# An antibody Fv against a MarR family regulator from Halobacteriales

The surface this antibody covers joins helices and loops from both ends of its target, a MarR family transcriptional regulator from Halobacteriales. It is rich in acidic side chains, with aromatic and aliphatic ones among them. All structures and binding effects described here are computed, not measured.

Target sequence: MSANSKRSDWDSVESLDWMLSVDDRLLTYFGKHGPGLCPEAAGMLGLHVSFAEKRCETLCDHGFLRKCNTRYHLTDIGQQYLDTDE

Starting design: VH: QVQLQESGPGLVKPSETLSVTCTVSGGSVDAPHAFWGWIRQPPGKGLEWIGSIYHRGKTKYNPSLKSRVTISVDTSKNQFSLKLSSVTAADTAVYYCARGDKLLNSDGTIELNRYLQHWGQGTLVTVSS VL: DIQMTQSPSTLSASVGDSVTITCRASQSISSDLAWYQQKPGKAPKLLIYKASSLQSGVPSRFSGSGSGTEFTLTISSLQPDDFATYYCQQTKSNLLTFGQGTKLEIK

Predicted structure:
């Protein structure tokens, strides 16, 4: 069993305690409106643009968004996050 | 550190509504990765899940109690509450509030794993004439 | 509804023993199972999540295993502090269910 395969068998979960309430609002925005600019999302959500940009980059770092040509796109992980509400 | 504290009436008369409030400190009741549950335990008996409320306000209730249960959130007070209507002696129990979290699996899937990581100390509510 | 059944209901053991508690689910829950310890007058404490992962601060003498419908909690080298009631809980469904509990008593 390769190290990657064995790690996969024993890895279980990662906490989302890094996530802020505003991150949920940003993901919801991009899920509803499609790919967009962070300043547009900030305006619609009543957020300071610099703060929203910091959170969008954090969401990219965690794989919930990806940045393509200045626009933020919801990833499959981001979509699954939105779909897990029960 | 997230801490939970129940506040309840101690004694409730039959047919009335039981109301318990959980105050959250060291974190937000609006945390996007969290869900909030109510669990009860009759004296000397096992644990029974009553219901849960999730970040976006959706609720799930134990089917055996569903017709009598309401769970709600007050974000301004950082609290969530349980109301159980039309109580009988069978509703005498220690009532616990608890919190669980969403988790990201290593394969890139997200599960709402309903592990109850943080518990209040519980509050006894007795239903008696 | 996913029903959870624990066995045994009561277990007597001595300090230093190793014990195993079993939990069965009425349908597959993959590895979505938690174990809790509860001492008299106290709230339950999470011991194990995702069937086999130890919660932070839990001694390594506690271990969990299983997947699908059959799960075990093993406590090796029992200490006086381990005599308590243990509950399993499925975490697969949003209709949470607990096992009925296993009381571990000092022999």
């Amino acid at each position: 069993m390769s190290a990657n395969s064995k790690r996969s068998d024993w890895d279980s979960v990662e906490s989302l305690d890094w996530m802020l309430s505003v991150d949920d609002r940003l993901l919801t925005y991009f899920g509803k409106h499609g790919p967009g600019l962070c300043p547009e999302a900030a305006g619609m959500l009543g957020l300071h643009v610099s703060f929203a940009e910091k959170r969008c980059e954090t969401l990219c770092d965690h794989g919930f968004l990806r940045k393509c040509n200045t626009r933020y796109h919801l990833t499959d992980i981001g979509q699954q996050y939105l779909d897990t509400d029960e | 550190q997230v801490q939970l504290q129940e506040s309840g009436p101690g004694l409730v008369k039959p047919s009335e509504t039981l109301s318990v409030t959980c105050t959250v400190s060291g974190g937000s009741v609006d945390a996007p990765h969290a869900f909030w549950g109510w669990i009860r335990q009759p004296p000397g008996k096992g644990l029974e899940w009553i219901g849960s409320i999730y970040h976006r306000g959706k609720t799930k209730y134990n089917p055996s109690l569903k017709s009598r249960v309401t769970i709600s959130v007050d974000t301004s007070k950082n609290q969530f509450s349980l109301k159980l209507s039309s109580v009988t002696a069978a509703d005498t129990a220690v009532y616990y509030c608890a919190r669980g979290d969403k988790l990201l699996n290593s394969d890139g899937t997200i599960e709402l794993n309903r592990y109850l990581q943080h518990w209040g100390q519980g509050t006894l509510v007795t239903v008696s004439s | 509804d996913i029903q959870m059944t624990q066995s045994p209901s009561t277990l007597s053991a001595s300090v230093g023993d190793s014990v195993t508690i079993t939990c069965r689910a009425s349908q597959s829950i993959s590895s979505d199972l938690a174990w809790y310890q509860q001492k008299p007058g106290k709230a339950p404490k999470l011991l194990i999540y995702k069937a086999s992962s130890l919660q932070s601060g839990v001694p390594s003498r506690f271990s969990g295993s299983g997947s699908g419908t059959e799960f075990t909690l093993t406590i090796s080298s029992l200490q006086p502090d381990d005599f308590a009631t243990y509950y399993c809980q499925q975490t697969k469904s949003n209709l949470l269910t607990f096992g009925q509990g296993t009381k571990l008593e000092i022999k």

Numbering runs sequentially along each chain. Initially, heavy-chain CDR-H1 lies against the target around Leu16 and Asp24, while the long CDR-H3 reaches target Val13, Glu14, Phe64, Ile77 and Tyr81. Each trial modifies the working design, the best so far.

## Trial 1: Glycine in place of heavy-chain Asp107, isoleucine in place of Thr109

In CDR-H3, Asp107 has no steady target contact, and Thr109 only grazes target Gln80. The new design is predicted to bind much more tightly and becomes the working design.

Gly107 brushes target Asp9, and Ile109 brushes target Trp10 and Gln80. Elsewhere, heavy-chain Leu104 gains packing on target Ile77, and heavy-chain Arg99 forms a salt bridge with target Asp17, although heavy-chain Asp101 also approaches that acid. Shedding a negative charge near an acidic surface may help, as may glycine's flexibility, but the edits' contributions cannot be separated.

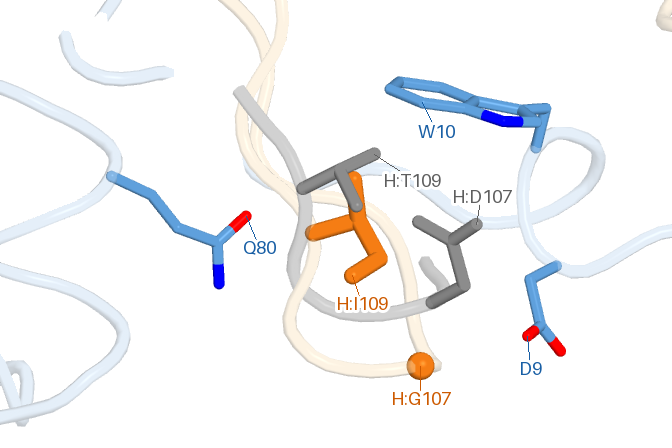
Heavy-chain Gly107 and Ile109 with target Asp9, Trp10 and Gln80; old side chains are gray, new ones orange and target residues blue. The close-ups each come from a single predicted structure, whose polar contacts are dashed; the text goes by what most predictions agree on, which may be fewer bonds.

## Trial 2: Threonine in place of heavy-chain Asn113, serine in place of light-chain Asn94

Asn113 in CDR-H3 skims target Trp10, while Asn94 in CDR-L3 now has no steady partner. Predicted binding is stronger, and both edits are kept.

Thr113 packs against the tryptophan, perhaps because its methyl group suits an aromatic ring better than an amide does. Ser94 makes no lasting contact.

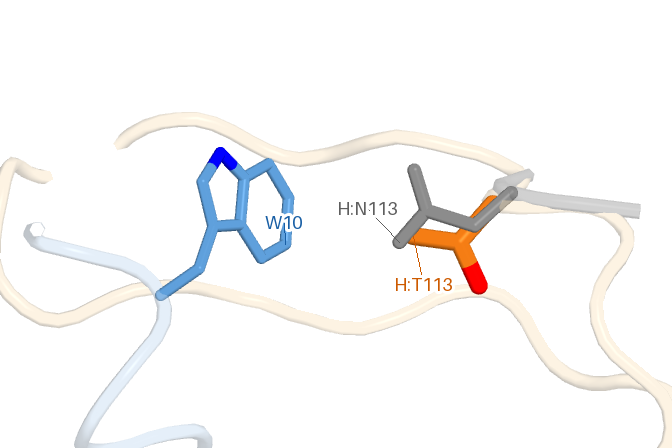
Heavy-chain Thr113 in place of asparagine, with target Trp10.

## Trial 3: Tryptophan in place of heavy-chain Pro32 and Tyr115, asparagine in place of Arg56

Pro32 in CDR-H1 rests on target Met19, Leu20, Ser21 and Asp24, and its backbone hydrogen-bonds to Tyr81. Arg56 in CDR-H2 forms salt bridges with target Asp24 and Asp85 and a hydrogen bond to Thr28. Tyr115 in CDR-H3 lacks a steady contact. The edits are predicted to boost binding and join the working design.

Trp32 packs on target Asp24, Tyr81 and Leu82, with a backbone hydrogen bond to Asp24, and Trp115 meets target Trp10. Heavy-chain His33 now engages target Tyr81 but loses a hydrogen bond to Asp17. Asn56 merely brushes target Asp85. Burying the large rings plausibly outweighs the lost salt bridges, which must compete with water.

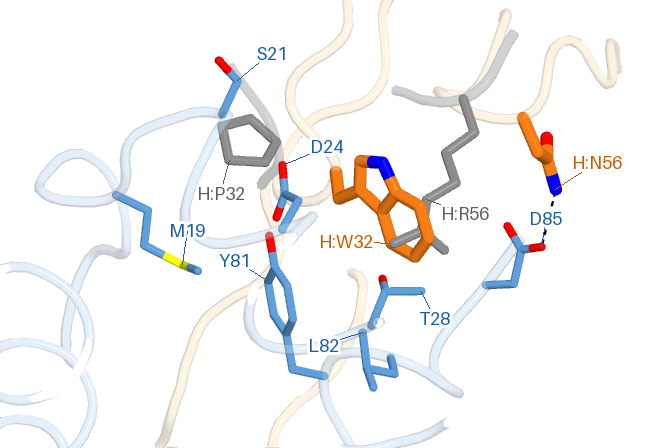
Heavy-chain Trp32 and Asn56 with target Asp24, Thr28, Tyr81, Leu82 and Asp85.

## Trial 4: Methionine in place of heavy-chain Leu104, threonine in place of Asn105

In CDR-H3, Leu104 pairs its backbone with that of target Glu14 and packs on Glu14 and Ile77. Asn105 lies against target Asp9 and Trp10. This variant is predicted to bind more weakly and is set aside.

Both replacements keep those contacts. Further off, the light chain trades hydrogen bonds to target Trp10 and Asp11 for one to Arg7, and heavy-chain Glu111 gains one to target Ser5. The contacts offer no clear explanation.

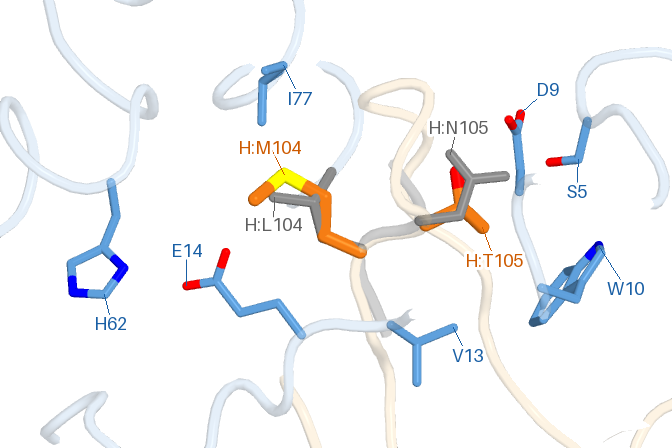
Heavy-chain Met104 and Thr105 with target Asp9, Trp10, Glu14 and Ile77.

## Trial 5: Leucine in place of heavy-chain Lys102, threonine in place of Ile110

In CDR-H3, Lys102 packs on target Tyr81 and Thr84 and hydrogen-bonds to their backbones. Ile110 sits against target Phe64, Ile77 and Tyr81, its backbone bonded to Gln80. The predicted effect is strongly negative, so neither edit stays.

No reliable pose emerges, leaving new contacts unknown. Leucine's side chain cannot donate hydrogen bonds, and threonine offers less nonpolar surface to a hydrophobic patch. Either could be responsible.

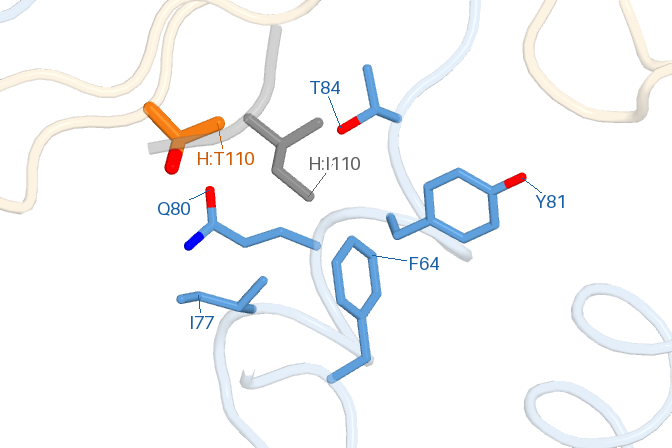
Heavy-chain Thr110, laid onto the earlier pose, with target Phe64, Ile77 and Tyr81.

## Trial 6: Histidine in place of heavy-chain Asn105, tryptophan in place of Glu111

Both CDR-H3 residues touch target Trp10, and Asn105 also meets Asp9. The pair is predicted to be severely damaging and is dropped.

The variant cannot be placed with confidence. Larger rings may crowd a tryptophan that already has close neighbors.

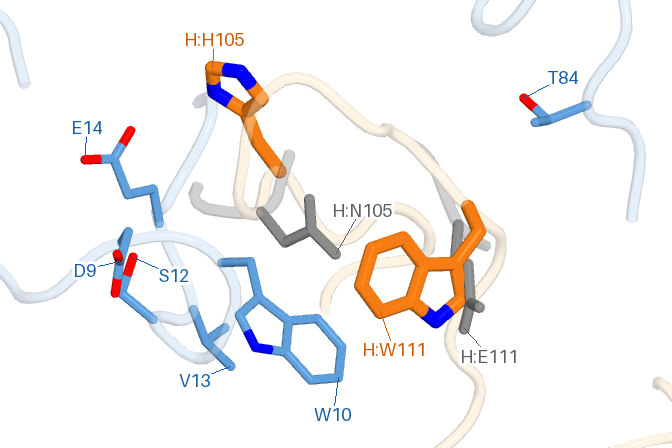
Heavy-chain His105 and Trp111 with target Asp9 and Trp10.

## Trial 7: Proline in place of heavy-chain Lys102, valine in place of Leu104, serine in place of light-chain Lys50

Lys102 holds target Tyr81 and Thr84, Leu104 lies along target Glu14 and Ile77, and Lys50 in CDR-L2 leans on target Trp10. Predicted binding is far weaker, and the working design stands.

The binding geometry is uncertain. Proline lacks lysine's amine and constrains the loop, while valine and serine may be too short to preserve the packing.

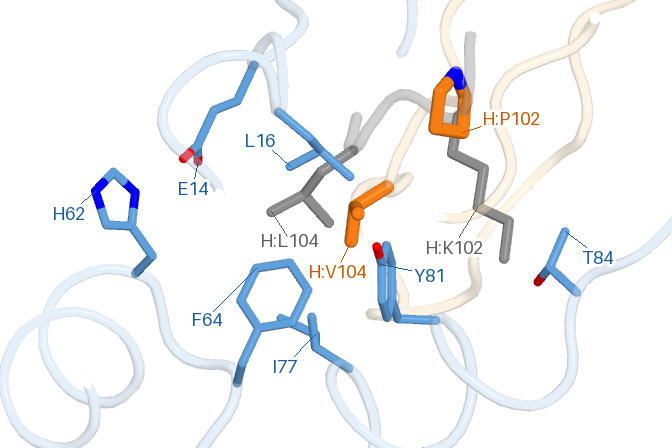
Heavy-chain Pro102 and Val104, overlaid on the earlier pose, with target Glu14, Ile77, Tyr81 and Thr84.

## Trial 8: Tyrosine in place of heavy-chain Asn105, glutamine in place of light-chain Ser53

Asn105 adjoins target Asp9 and Trp10. Ser53 in CDR-L2 packs on target Trp10 and hydrogen-bonds to its backbone and to Asp11. These edits are predicted to diminish binding sharply and are discarded.

There is no dependable pose to inspect. Glutamine can form hydrogen bonds, but may overshoot partners that serine reaches, and tyrosine may fit poorly.

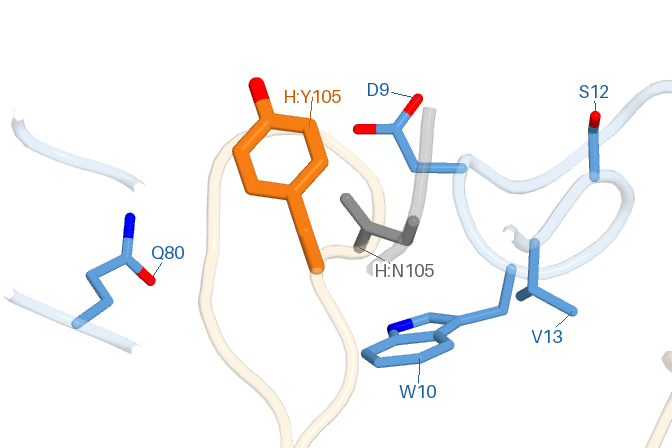
Heavy-chain Tyr105, laid onto the earlier pose, with target Asp9 and Trp10.

## Trial 9: Glutamine in place of heavy-chain Lys102, lysine in place of Gly107, tyrosine in place of light-chain Ser53

Lys102 bonds to the backbone of target Tyr81 and Thr84, Gly107 grazes target Asp9, and Ser53 bonds to target Trp10 and Asp11. The variant is predicted to bind much more weakly and goes no further.

Its placement is unresolved. Glutamine removes a charge that probably suits backbone carbonyls, and the other edits add bulk where small residues sat.

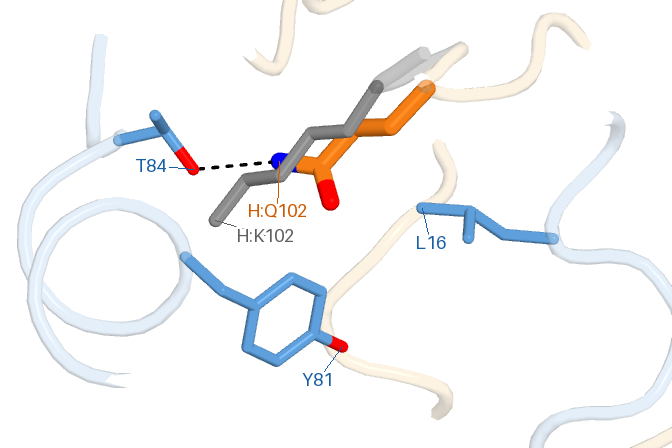
Heavy-chain Gln102 with target Leu16, Tyr81 and Thr84.

## Trial 10: Lysine in place of heavy-chain Ser106, serine in place of Ile109

In CDR-H3, Ser106 makes backbone-to-backbone hydrogen bonds with target Asp9 and Ser12, and its hydroxyl bonds to the Asp9 backbone. Ile109 lightly touches target Trp10 and Gln80. The predicted effect is markedly negative, and the edits are not retained.

Lys106 keeps the backbone pairing and packs on target Ser12, but the hydroxyl's bond is gone. Ser109 grazes only target Gln80, to which heavy-chain Gly108 loses its backbone hydrogen bond. These small links may brace the loop's tip, and added positive charge does not appear to compensate.

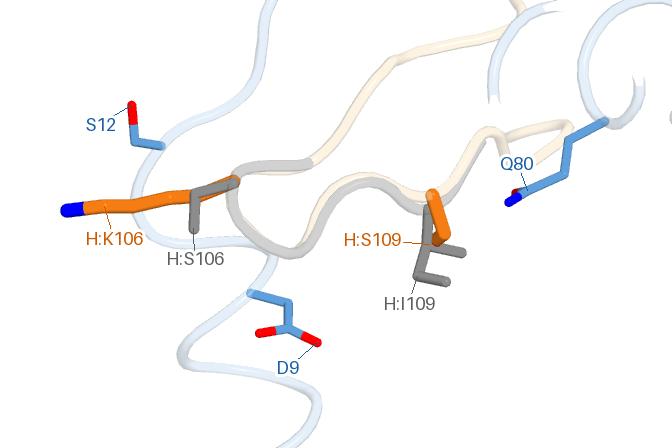
Heavy-chain Lys106 and Ser109 with target Asp9, Ser12 and Gln80.

## Trial 11: Glycine in place of heavy-chain Leu104, glutamate in place of Ser106

Leu104 pairs with target Glu14 and packs on Ile77, while Ser106 bonds to target Asp9 and Ser12. Predicted binding is much weaker, leaving the working design unchanged.

No trustworthy pose results. Glycine removes the packing side chain, and glutamate probably puts a negative charge beside the target's acids.

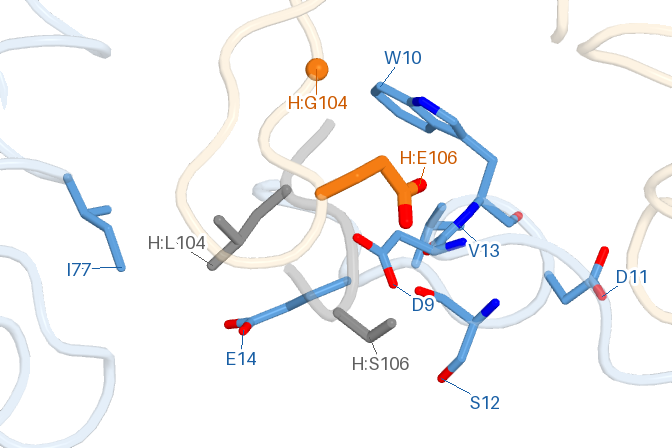
Heavy-chain Gly104 and Glu106, overlaid on the earlier pose, with target Asp9, Ser12, Glu14 and Ile77.

## Trial 12: Asparagine in place of heavy-chain Leu104, methionine in place of Leu112, arginine in place of light-chain Ser94

Leu104 contacts target Glu14 and Ile77, Leu112 in CDR-H3 packs on target Asp85 and Glu86, and Ser94 skims target Glu86. The combination is predicted to be highly damaging and is rejected.

The pose shifts, and the new residues make only glancing contacts. Asn104 lacks the backbone pairing with target Glu14, and heavy-chain Trp32 and His33 lose hydrogen bonds to target Asp24 and Tyr81. Changes in the CDR3 loops thus seem able to unseat CDR-H1.

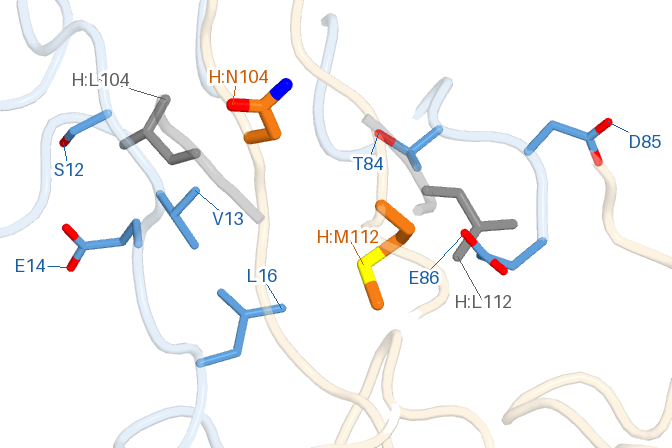
Heavy-chain Asn104 and Met112 with target Val13, Glu14, Thr84, Asp85 and Glu86.

## Trial 13: Proline in place of heavy-chain Trp32, glycine in place of Ile109, tyrosine in place of Trp115

Trp32 covers target Asp24, Tyr81 and Leu82, Ile109 brushes target Trp10 and Gln80, and Trp115 packs on target Trp10. This design is predicted to bind far more weakly and is not adopted.

Its pose is indeterminate. Losing the tryptophans probably costs packing, but earlier designs held a pose with Pro32 and Tyr115, so a loop loosened by Gly109 may contribute.

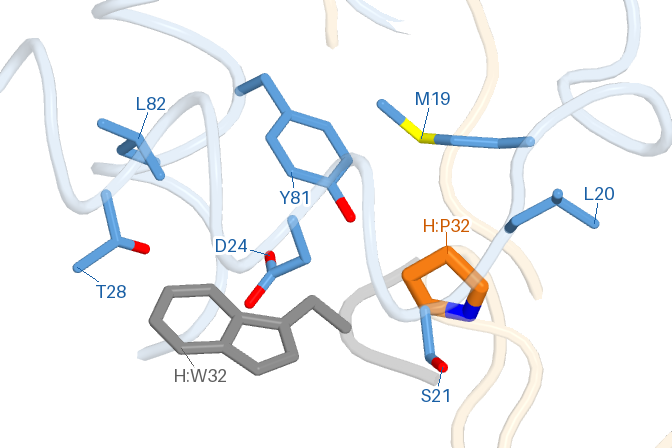
Heavy-chain Pro32 in place of tryptophan, with target Met19, Asp24, Tyr81 and Leu82.

## Trial 14: Serine in place of heavy-chain Ala31, glutamine in place of Leu104

Ala31 in CDR-H1 just reaches target Asp24, and Leu104 lies against target Glu14 and Ile77. The edits are predicted to diminish binding greatly, and neither is kept.

The complex is not reliably modelled. A polar amide beside target Ile77 is a plausible cause, though serine's share is unknown. Even nonpolar replacements for Leu104 accompanied predicted losses, so shape may matter too.

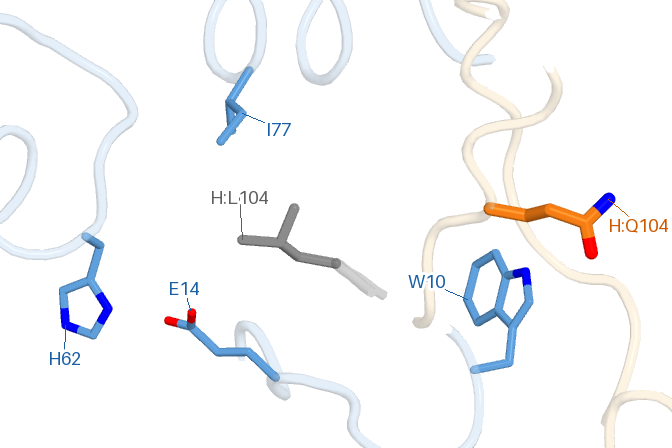
Heavy-chain Gln104, laid onto the earlier pose, with target Glu14 and Ile77.

## Trial 15: Lysine in place of heavy-chain Arg99, glycine in place of Leu103, aspartate in place of Ile110

In CDR-H3, Arg99 forms a salt bridge with target Asp17, Leu103 packs on target Val13, and Ile110 covers target Phe64, Ile77 and Tyr81. Predicted binding is substantially weaker, and the working design remains.

No convincing pose is found. Lysine preserves the charge, but glycine removes a nonpolar contact, and burying aspartate against a hydrophobic patch is probably costly.

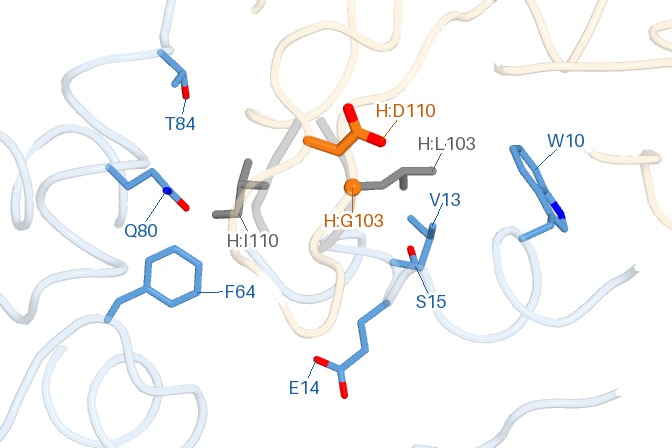
Heavy-chain Gly103 and Asp110 with target Val13, Phe64 and Gln80.

## The resulting design

The best design comes from trial 3. It carries heavy-chain Trp32, Asn56, Gly107, Ile109, Thr113 and Trp115, plus light-chain Ser94. It has a confidently modelled interface and is predicted to bind much more tightly than the start.

Final design: VH: QVQLQESGPGLVKPSETLSVTCTVSGGSVDAWHAFWGWIRQPPGKGLEWIGSIYHNGKTKYNPSLKSRVTISVDTSKNQFSLKLSSVTAADTAVYYCARGDKLLNSGGIIELTRWLQHWGQGTLVTVSS VL: DIQMTQSPSTLSASVGDSVTITCRASQSISSDLAWYQQKPGKAPKLLIYKASSLQSGVPSRFSGSGSGTEFTLTISSLQPDDFATYYCQQTKSSLLTFGQGTKLEIK

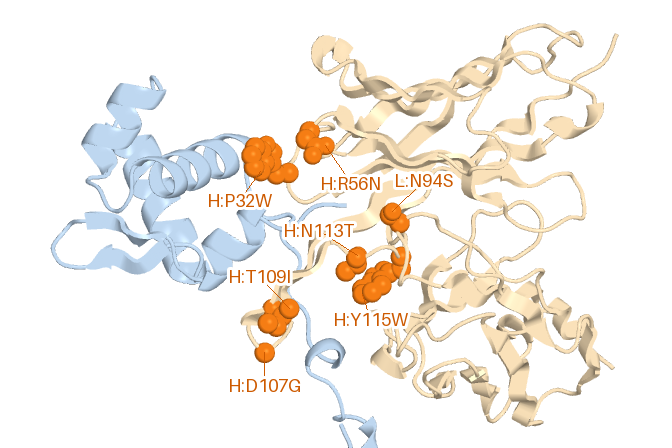
The final complex, with the target pale blue, the binder pale orange and side chains that differ from the start as orange spheres.

## What this target wants from a binder

Because edits always came in groups, preferences at single positions are inferences. The predictions favor nonpolar packing from the heavy chain: Ile110 on target Phe64, Ile77 and Tyr81, Leu103 on target Val13, and Leu104 along target Glu14 and Ile77. They also favor large aromatic rings at heavy-chain positions 32, against target Tyr81 and Leu82, and 115, against target Trp10.

Around the target's Asp9 to Ser12 stretch, they favor small residues: heavy-chain Asn105, Ser106 and Gly107, and light-chain Ser53, with the serines supplying short hydrogen bonds. Positive charge appears useful where it has a definite partner, as heavy-chain Lys102 does in the backbone of target Tyr81 and Thr84, and heavy-chain Arg99 and Lys60 do in target Asp17 and Glu86.

The predictions argue against enlarging those small residues, replacing Lys102, shrinking the hydrophobic anchors or making them polar, and adding acids to CDR-H3.